The target was a cytochrome c from Nitratiruptor, possibly a single domain of the full protein. Its binding site was a largely helical surface where acidic and basic side chains surrounded a few hydrophobic ones, and the binder was a nanobody of 113 residues. Every structure here was modelled, and every gain, loss or lack of effect was a computational estimate rather than a measurement.

Target sequence: MQIEMQKFAAGMELMQKGILYNCKECLDDGADRILKNIKVLEKVDVKHFLPESQKYAYKFAQKTAKLIEMYAKDAKEAFAKGNMEDVMNDHAQLLRQCNSCHMRIRGW

Starting nanobody: DVQLQASGGGSVQAGGSLRLSCVASQNISSDYIAGWYRQVPGSQRERVALIFKDVTSYAGSVEGRFTISRDNAKNSIYLQMNNLKPEDSAVYYCRASLSEIYWGQGTQVTVSS

Predicted starting complex, target first:
Amino acid sequence: MQIEMQKFAAGMELMQKGILYNCKECLDDGADRILKNIKVLEKVDVKHFLPESQKYAYKFAQKTAKLIEMYAKDAKEAFAKGNMEDVMNDHAQLLRQCNSCHMRIRGW
Amino acid sequence: DVQLQASGGGSVQAGGSLRLSCVASQNISSDYIAGWYRQVPGSQRERVALIFKDVTSYAGSVEGRFTISRDNAKNSIYLQMNNLKPEDSAVYYCRASLSEIYWGQGTQVTVSS
């Protein structure tokens, strides 16, 4: 669980650099790292990390991974088209989705 | 190129409902990020709702009142708008994207007090 956060955080930091410095390569690299990481999350048996209510947590994790995929993909497209408002919204949503997953899986 | 045709706009009193439709000229699979945006004259076009595979996302101002859906067999994206408010008055544009972004021509929604 902790190692997934380090990989996600690195991707988020690169995307933020892309926004602040108008660096397409930074944004794309950050988003691509996030997309690679969510493939692992989608396949991990979250029951290994969860109490007896494992079916709800599994469904939640799968929905969260799809939302992360959507926002990361949209951010790359929006950046390429110069729609920085959408890029910023997508980046904020990525952070929100990660925080929600941690709260439900770790019991926060 | 994917062409999108939006329809279903109109005038309605506050509290009323409308259903917008957007028909694509070719298959838009679940891998497309589809959505609805709206624009009031003089303002930036704002995101209202997105749909991707089986997940949806809404602007806070419409959450609980609007529902986005898709029918892949009909190449269509829908926006059900309930409990409409005057603040919802705008031109509504549908959008679909995969490697390119495609926009519909827009449909006017007018909500009177």

Residues are numbered sequentially along each chain, without an antibody numbering scheme. In the starting model, the binder's Ile33, Leu50 and Phe52 gathered around target Met70, while binder Val55 lay against target Lys63, Lys66 and Leu67. The nanobody's framework reached an acidic patch, with Arg47 pairing with target Asp74, Asp86 and Asp90, and Tyr37 hydrogen-bonding to Asp86. CDR3 faced target Asp74, Glu77 and Lys81. Each mutant was made from, and compared with, the best design so far, called the incumbent.

The combination F52L, R95Y, L98Y and S99D was computed to be strongly unfavorable. Binder Phe52 had rested against target Glu69 and Met70, Arg95 had formed a salt bridge with target Asp74, and binder residues 98 and 99 had only grazed target Glu77. The mutant could not be placed reliably. Removing a cation and adding an anion near acidic residues may have hurt, but no change was tested separately.

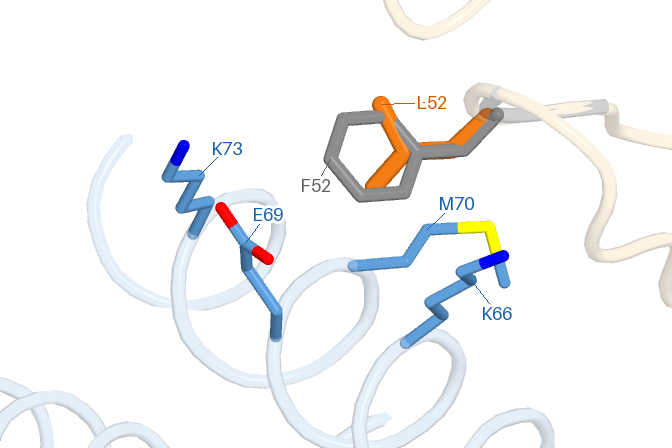
F52L, laid onto the earlier pose near target Glu69 and Met70, with the old side chain gray, the new one orange and target residues blue. These views use one predicted model apiece and draw its polar contacts as dashes; only those that persist from model to model count as bonds in the text.

V55Y with T56V gave a far poorer predicted binder. Binder Val55 had fitted against target Lys63, Lys66 and Leu67, while Thr56 had scarcely reached Leu67. No trustworthy complex emerged, perhaps because tyrosine was too large for the valine's place, although the neighboring change could also have contributed.

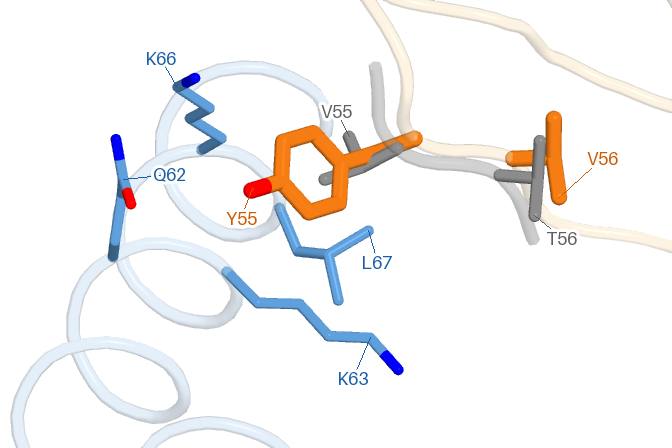
V55Y and T56V beside target Lys63, Lys66 and Leu67.

Together, L50R, D54M, T56I and L98G were predicted to weaken binding greatly. They put a charge where binder Leu50 had met target Met70 and removed the acid with which Asp54 had paired with target Lys66. Positions 56 and 98 had been peripheral. With the binding geometry uncertain, the cause remained open.

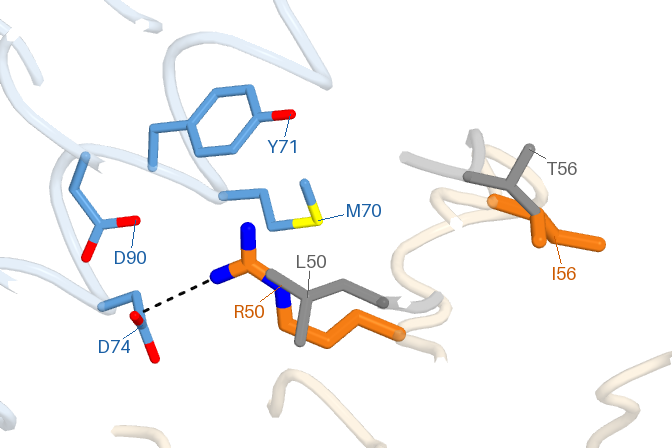
L50R and T56I, with target Met70, Tyr71, Asp74 and Asp90.

The mutant carrying L50N, K53R, T56D and R95K was far inferior by the score, and its position on the target was unresolved. The changes at 53 and 95 preserved the positive charges that had paired with target Glu69 and Asp74, though with different geometry. Asparagine brought a polar amide to the contact with target Met70, and aspartate added a charge near target Leu67. Any of these might have been costly.

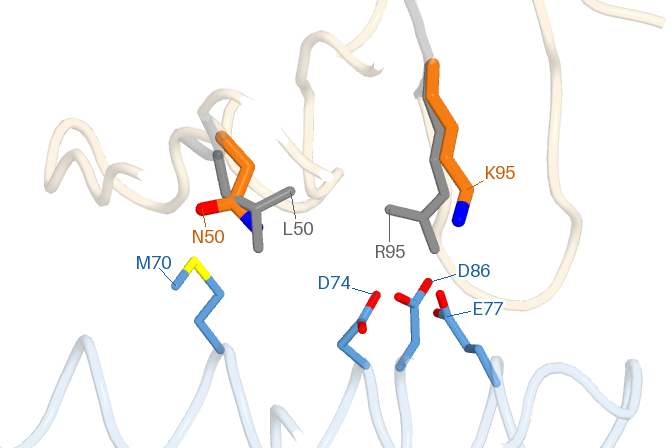
L50N and R95K on the earlier pose, with target Met70, Asp74, Glu77 and Asp86.

I101Y was predicted to strengthen binding. The binder's isoleucine had contacted only target Lys81, whereas tyrosine also lay along Glu77 and hydrogen-bonded to Asp74. Charged side chains have hydrocarbon stems, and the ring probably benefited from covering more of them. This mutant became the incumbent.

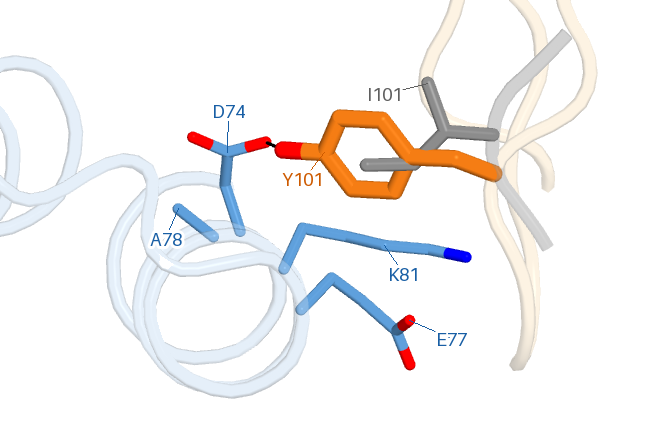
I101Y among target Asp74, Glu77, Ala78 and Lys81.

F52D with Y101I proved strongly unfavorable in the computation, yielding no dependable model of the complex. Since Ile101 simply restored the starting residue, suspicion fell on binder Asp52. It replaced a ring that had covered target Glu69 and Met70 with a short acid, which Glu69 would be expected to repel.

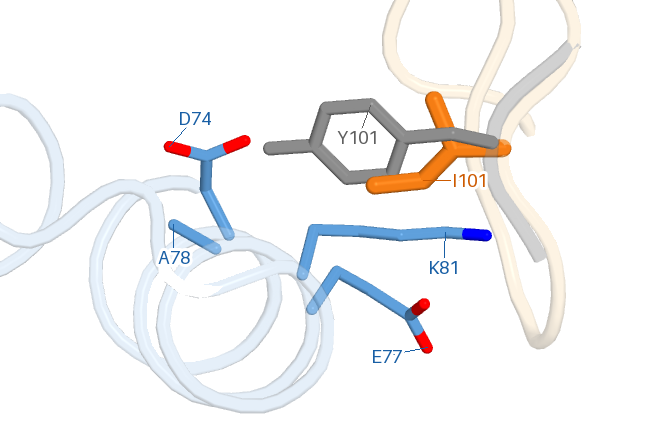
Y101I on the earlier pose, beside target Asp74, Glu77, Ala78 and Lys81.

F52Y and S99G made a better predicted binder. Tyr52 kept the ring's contacts with target Glu69 and Met70, extended them to Lys73, and hydrogen-bonded to Glu69 and Lys73. Binder Ser99 had hardly met target Glu77, but Gly99 formed a backbone hydrogen bond with it, possibly helped by glycine's flexibility. Both changes were carried forward.

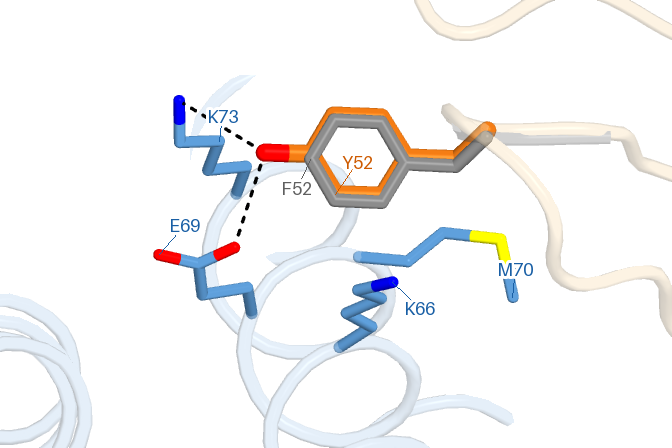
F52Y with target Lys66, Glu69, Met70 and Lys73.

A34L was computed to be neutral and was not retained. Neither side chain made steady contact with the target. Elsewhere, binder Tyr101 exchanged its hydrogen bond to target Asp74 for one to the backbone of Ala78, and binder Arg95 lost a salt bridge it had acquired with target Glu77.

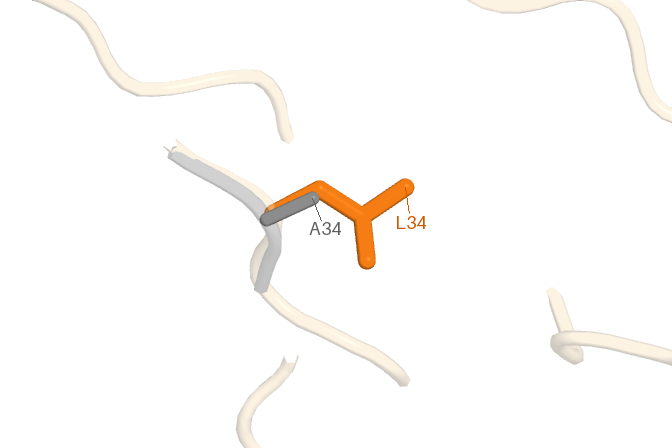
A34L, with no target residue close enough to be drawn.

I51V also left the score about level. Binder Ile51 had only brushed target Met70, so shortening it to valine, which made no lasting contact, gave up little. The incumbent stood.

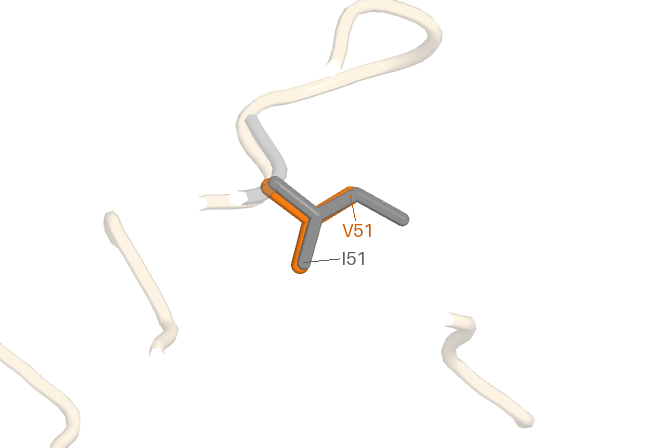
I51V, with no target residue within drawing range.

The pair D54F and R95G was inferior by the score. Binder Phe54 spread over target Gln62, Lys63 and Lys66 but could not form the aspartate's salt bridge, and binder Lys53 now sat close to the like charge of Lys66. Gly95 surrendered the arginine's bridges to target Asp74 and Glu77, and binder Tyr37 lost its hydrogen bond to target Asp86. The new hydrophobic contact apparently did not repay the combined losses.

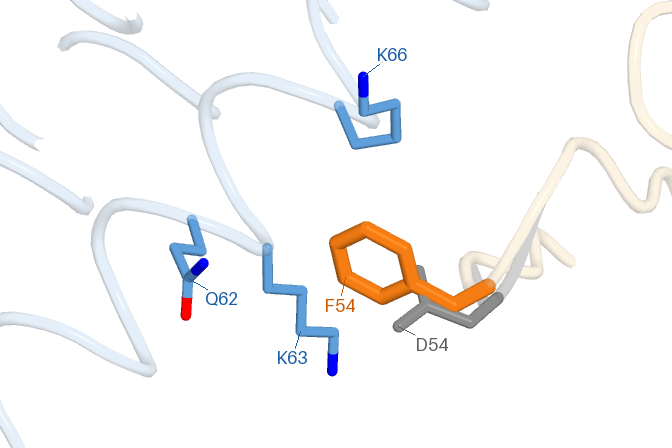
D54F against target Gln62, Lys63 and Lys66.

Combining L50N, Y52E, V55I and G99H produced a much poorer predicted binder with no well-defined docking. Both binder Leu50 and Tyr52 had covered target Met70, and their replacements were polar, one bringing an acid near target Glu69. Larger side chains also displaced Val55, by target Leu67, and Gly99, by target Glu77. Their separate effects could not be read.

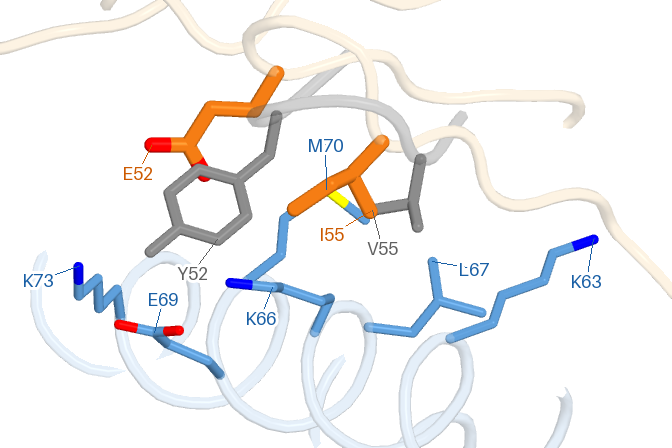
Y52E and V55I near target Lys66, Leu67, Glu69 and Met70.

E100V made little difference to predicted binding and was set aside. Binder Glu100 had formed a salt bridge with target Lys81 in the starting model but was only marginally in contact in the incumbent. Valine made no steady contact, and binder Tyr52 no longer rested against target Lys73, at no evident cost.

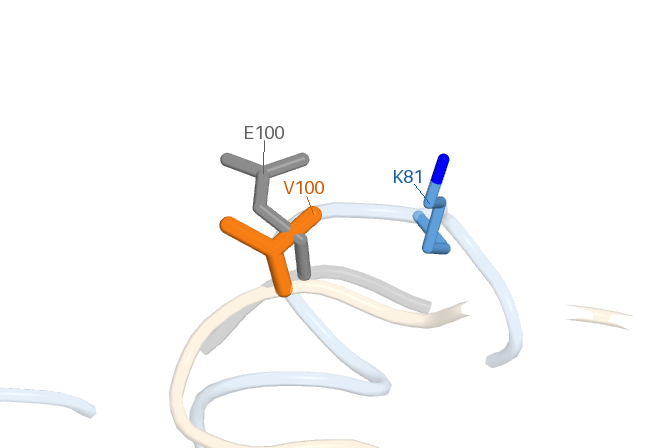
E100V near target Lys81.

S97E was predicted to weaken binding. Binder Ser97 had hydrogen-bonded to target Glu77, whereas glutamate found no stable partner, plausibly because the two acids repelled each other. Binder Tyr52 gained contact with target Lys66, but its hydrogen bond to Lys73 disappeared, as did the links from binder Tyr37 to target Asp86 and from binder Arg95 to target Glu77.

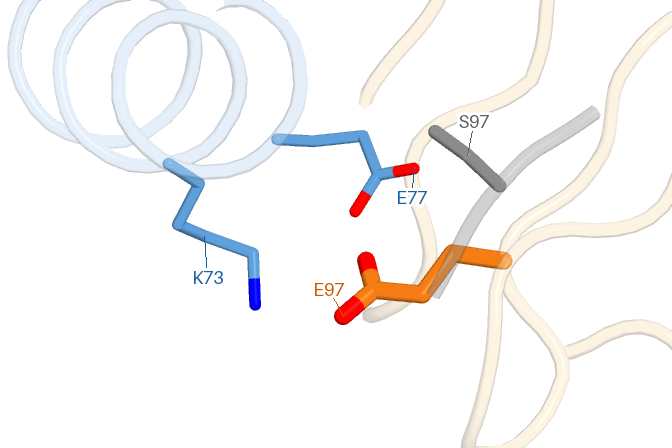
S97E beside target Lys73 and Glu77.

The reversion Y52F was roughly neutral by the score, so tyrosine stayed. Phenylalanine still covered target Glu69 and Met70 but lacked the hydrogen bonds to Glu69 and Lys73. The ring therefore seemed to matter more than its hydroxyl, and S99G may have supplied much of the earlier joint gain.

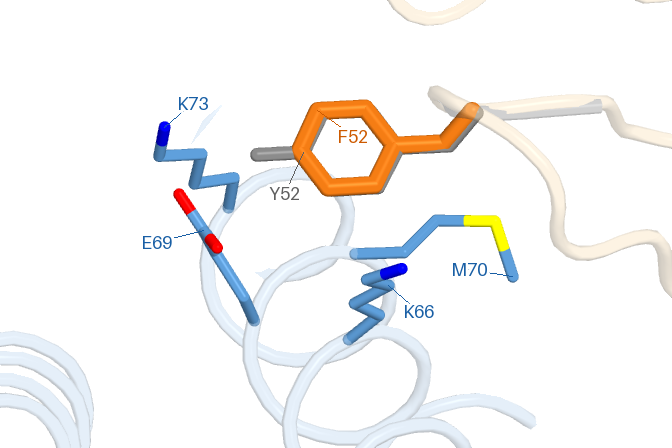
Y52F with target Lys66, Glu69, Met70 and Lys73.

I33L, I51Y, Y52T and V55T were together computed to be highly unfavorable. They reshaped binder Ile33, which had lain against target Met70, Lys73 and Asp74, enlarged the peripheral residue 51, removed the ring at 52 and made residue 55 more polar. No credible arrangement was found, perhaps because so much of the hydrophobic face changed at once.

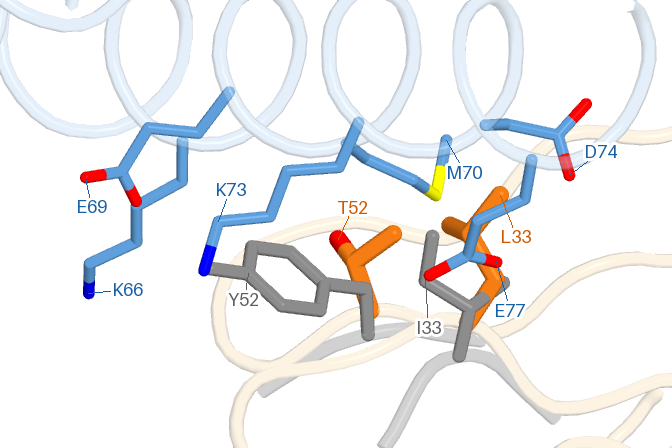
I33L and Y52T on the earlier pose, around target Glu69, Met70, Lys73 and Asp74.

L50W gave a poorer predicted binder. Tryptophan reached beyond target Met70 to Tyr71 and Asp74, and binder Tyr101 gained a hydrogen bond to the backbone of target Ala78. However, the binder's Arg47, Tyr37 and Ile33 lost their respective interactions with target Asp74, Asp86 and Lys73. The bulky indole probably won its contacts by disturbing those of its neighbors.

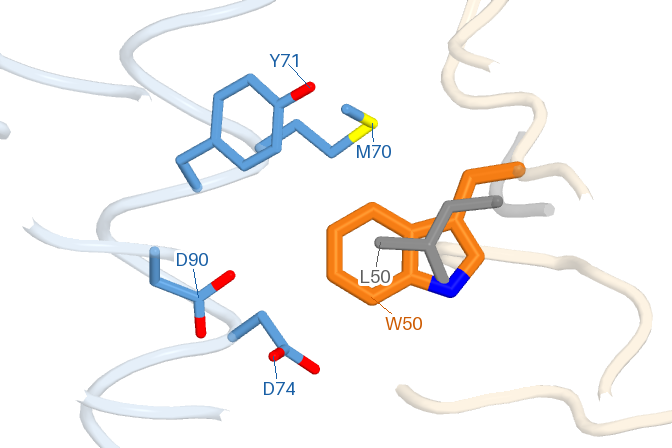
L50W among target Met70, Tyr71, Asp74 and Asp90.

The set A34L, S97V, L98I and Y101L was superior by the score and became the incumbent. Binder Val97 replaced a hydrogen bond to target Glu77 with nonpolar contact, and Leu101 covered target Glu77, Ala78 and Lys81 without the tyrosine's bond to Asp74. Leu34 and Ile98 made no steady target contact. Binder Arg95 moved its salt bridge from target Glu77 to Asp86, against which binder Tyr37 also settled, while binder Tyr52 and Ser57 lost some packing. A better overall fit of CDR3 was plausible, but no single change could be credited.

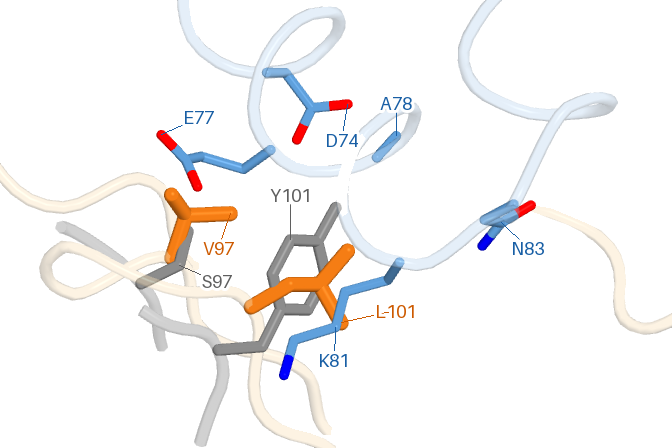
Y101L and S97V facing target Asp74, Glu77, Ala78 and Lys81.

R95N with V97H was predicted to weaken binding sharply. Binder His97 contacted target Asp74 and Glu77 and hydrogen-bonded to Asp74, but Asn95 merely skimmed target Lys81, abandoning the arginine's bridges to Asp74 and Asp86. Binder Tyr37 and Arg47 also let go of Asp86. A short, neutral amide seemed unable to maintain this network, although the histidine may have shared responsibility.

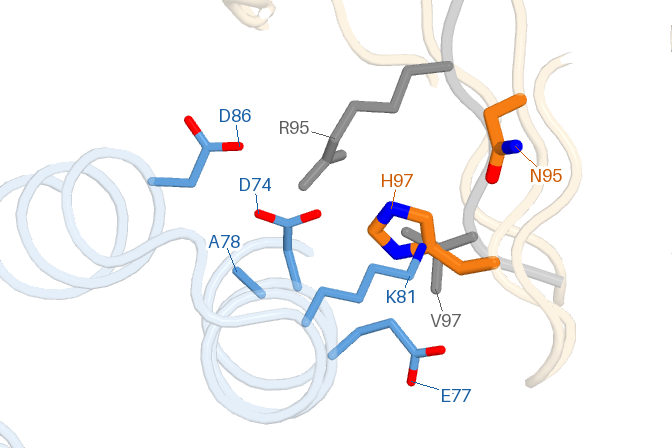
V97H and R95N with target Asp74, Glu77, Lys81 and Asp86.

The best design overall carried A34L, F52Y, S97V, L98I, S99G and I101L relative to the start. It was a far better predicted binder, with a confidently modelled interface.

Final nanobody: DVQLQASGGGSVQAGGSLRLSCVASQNISSDYILGWYRQVPGSQRERVALIYKDVTSYAGSVEGRFTISRDNAKNSIYLQMNNLKPEDSAVYYCRAVIGELYWGQGTQVTVSS

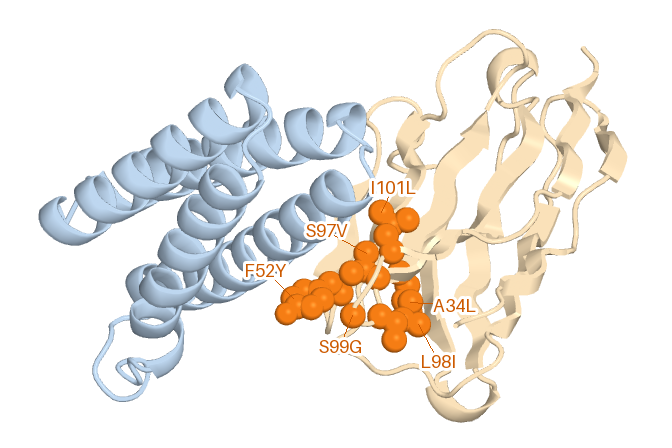
The final complex, with the target pale blue, the binder pale orange and the side chains that differ from the start as orange spheres.

The predictions favored a binder that surrounded target Met70 with Ile33, a moderately sized Leu50 and an aromatic ring at 52, and kept the compact Val55 by target Leu67. They favored matched charges around this patch: binder Lys53 for target Glu69, binder Asp54 for target Lys66, and binder Arg47 and Arg95 for the target's aspartates. The hydrogen bond from binder Tyr37 to target Asp86 was lost in several inferior mutants. Evidence for keeping Ile33, Lys53, Asp54, Val55 and Arg95 came only from combined changes, and Tyr37 and Arg47 were never varied.

In CDR3, the predictions favored uncharged side chains along target Glu77, Ala78 and Lys81, with Val97, Gly99 and Leu101 in the best combination, while binder positions 34, 51 and 100 tolerated the single changes tried. They disfavored acids at binder positions 52 and 97, which faced target glutamates, tryptophan at 50, and new contacts gained at the expense of the salt bridges to the acidic patch.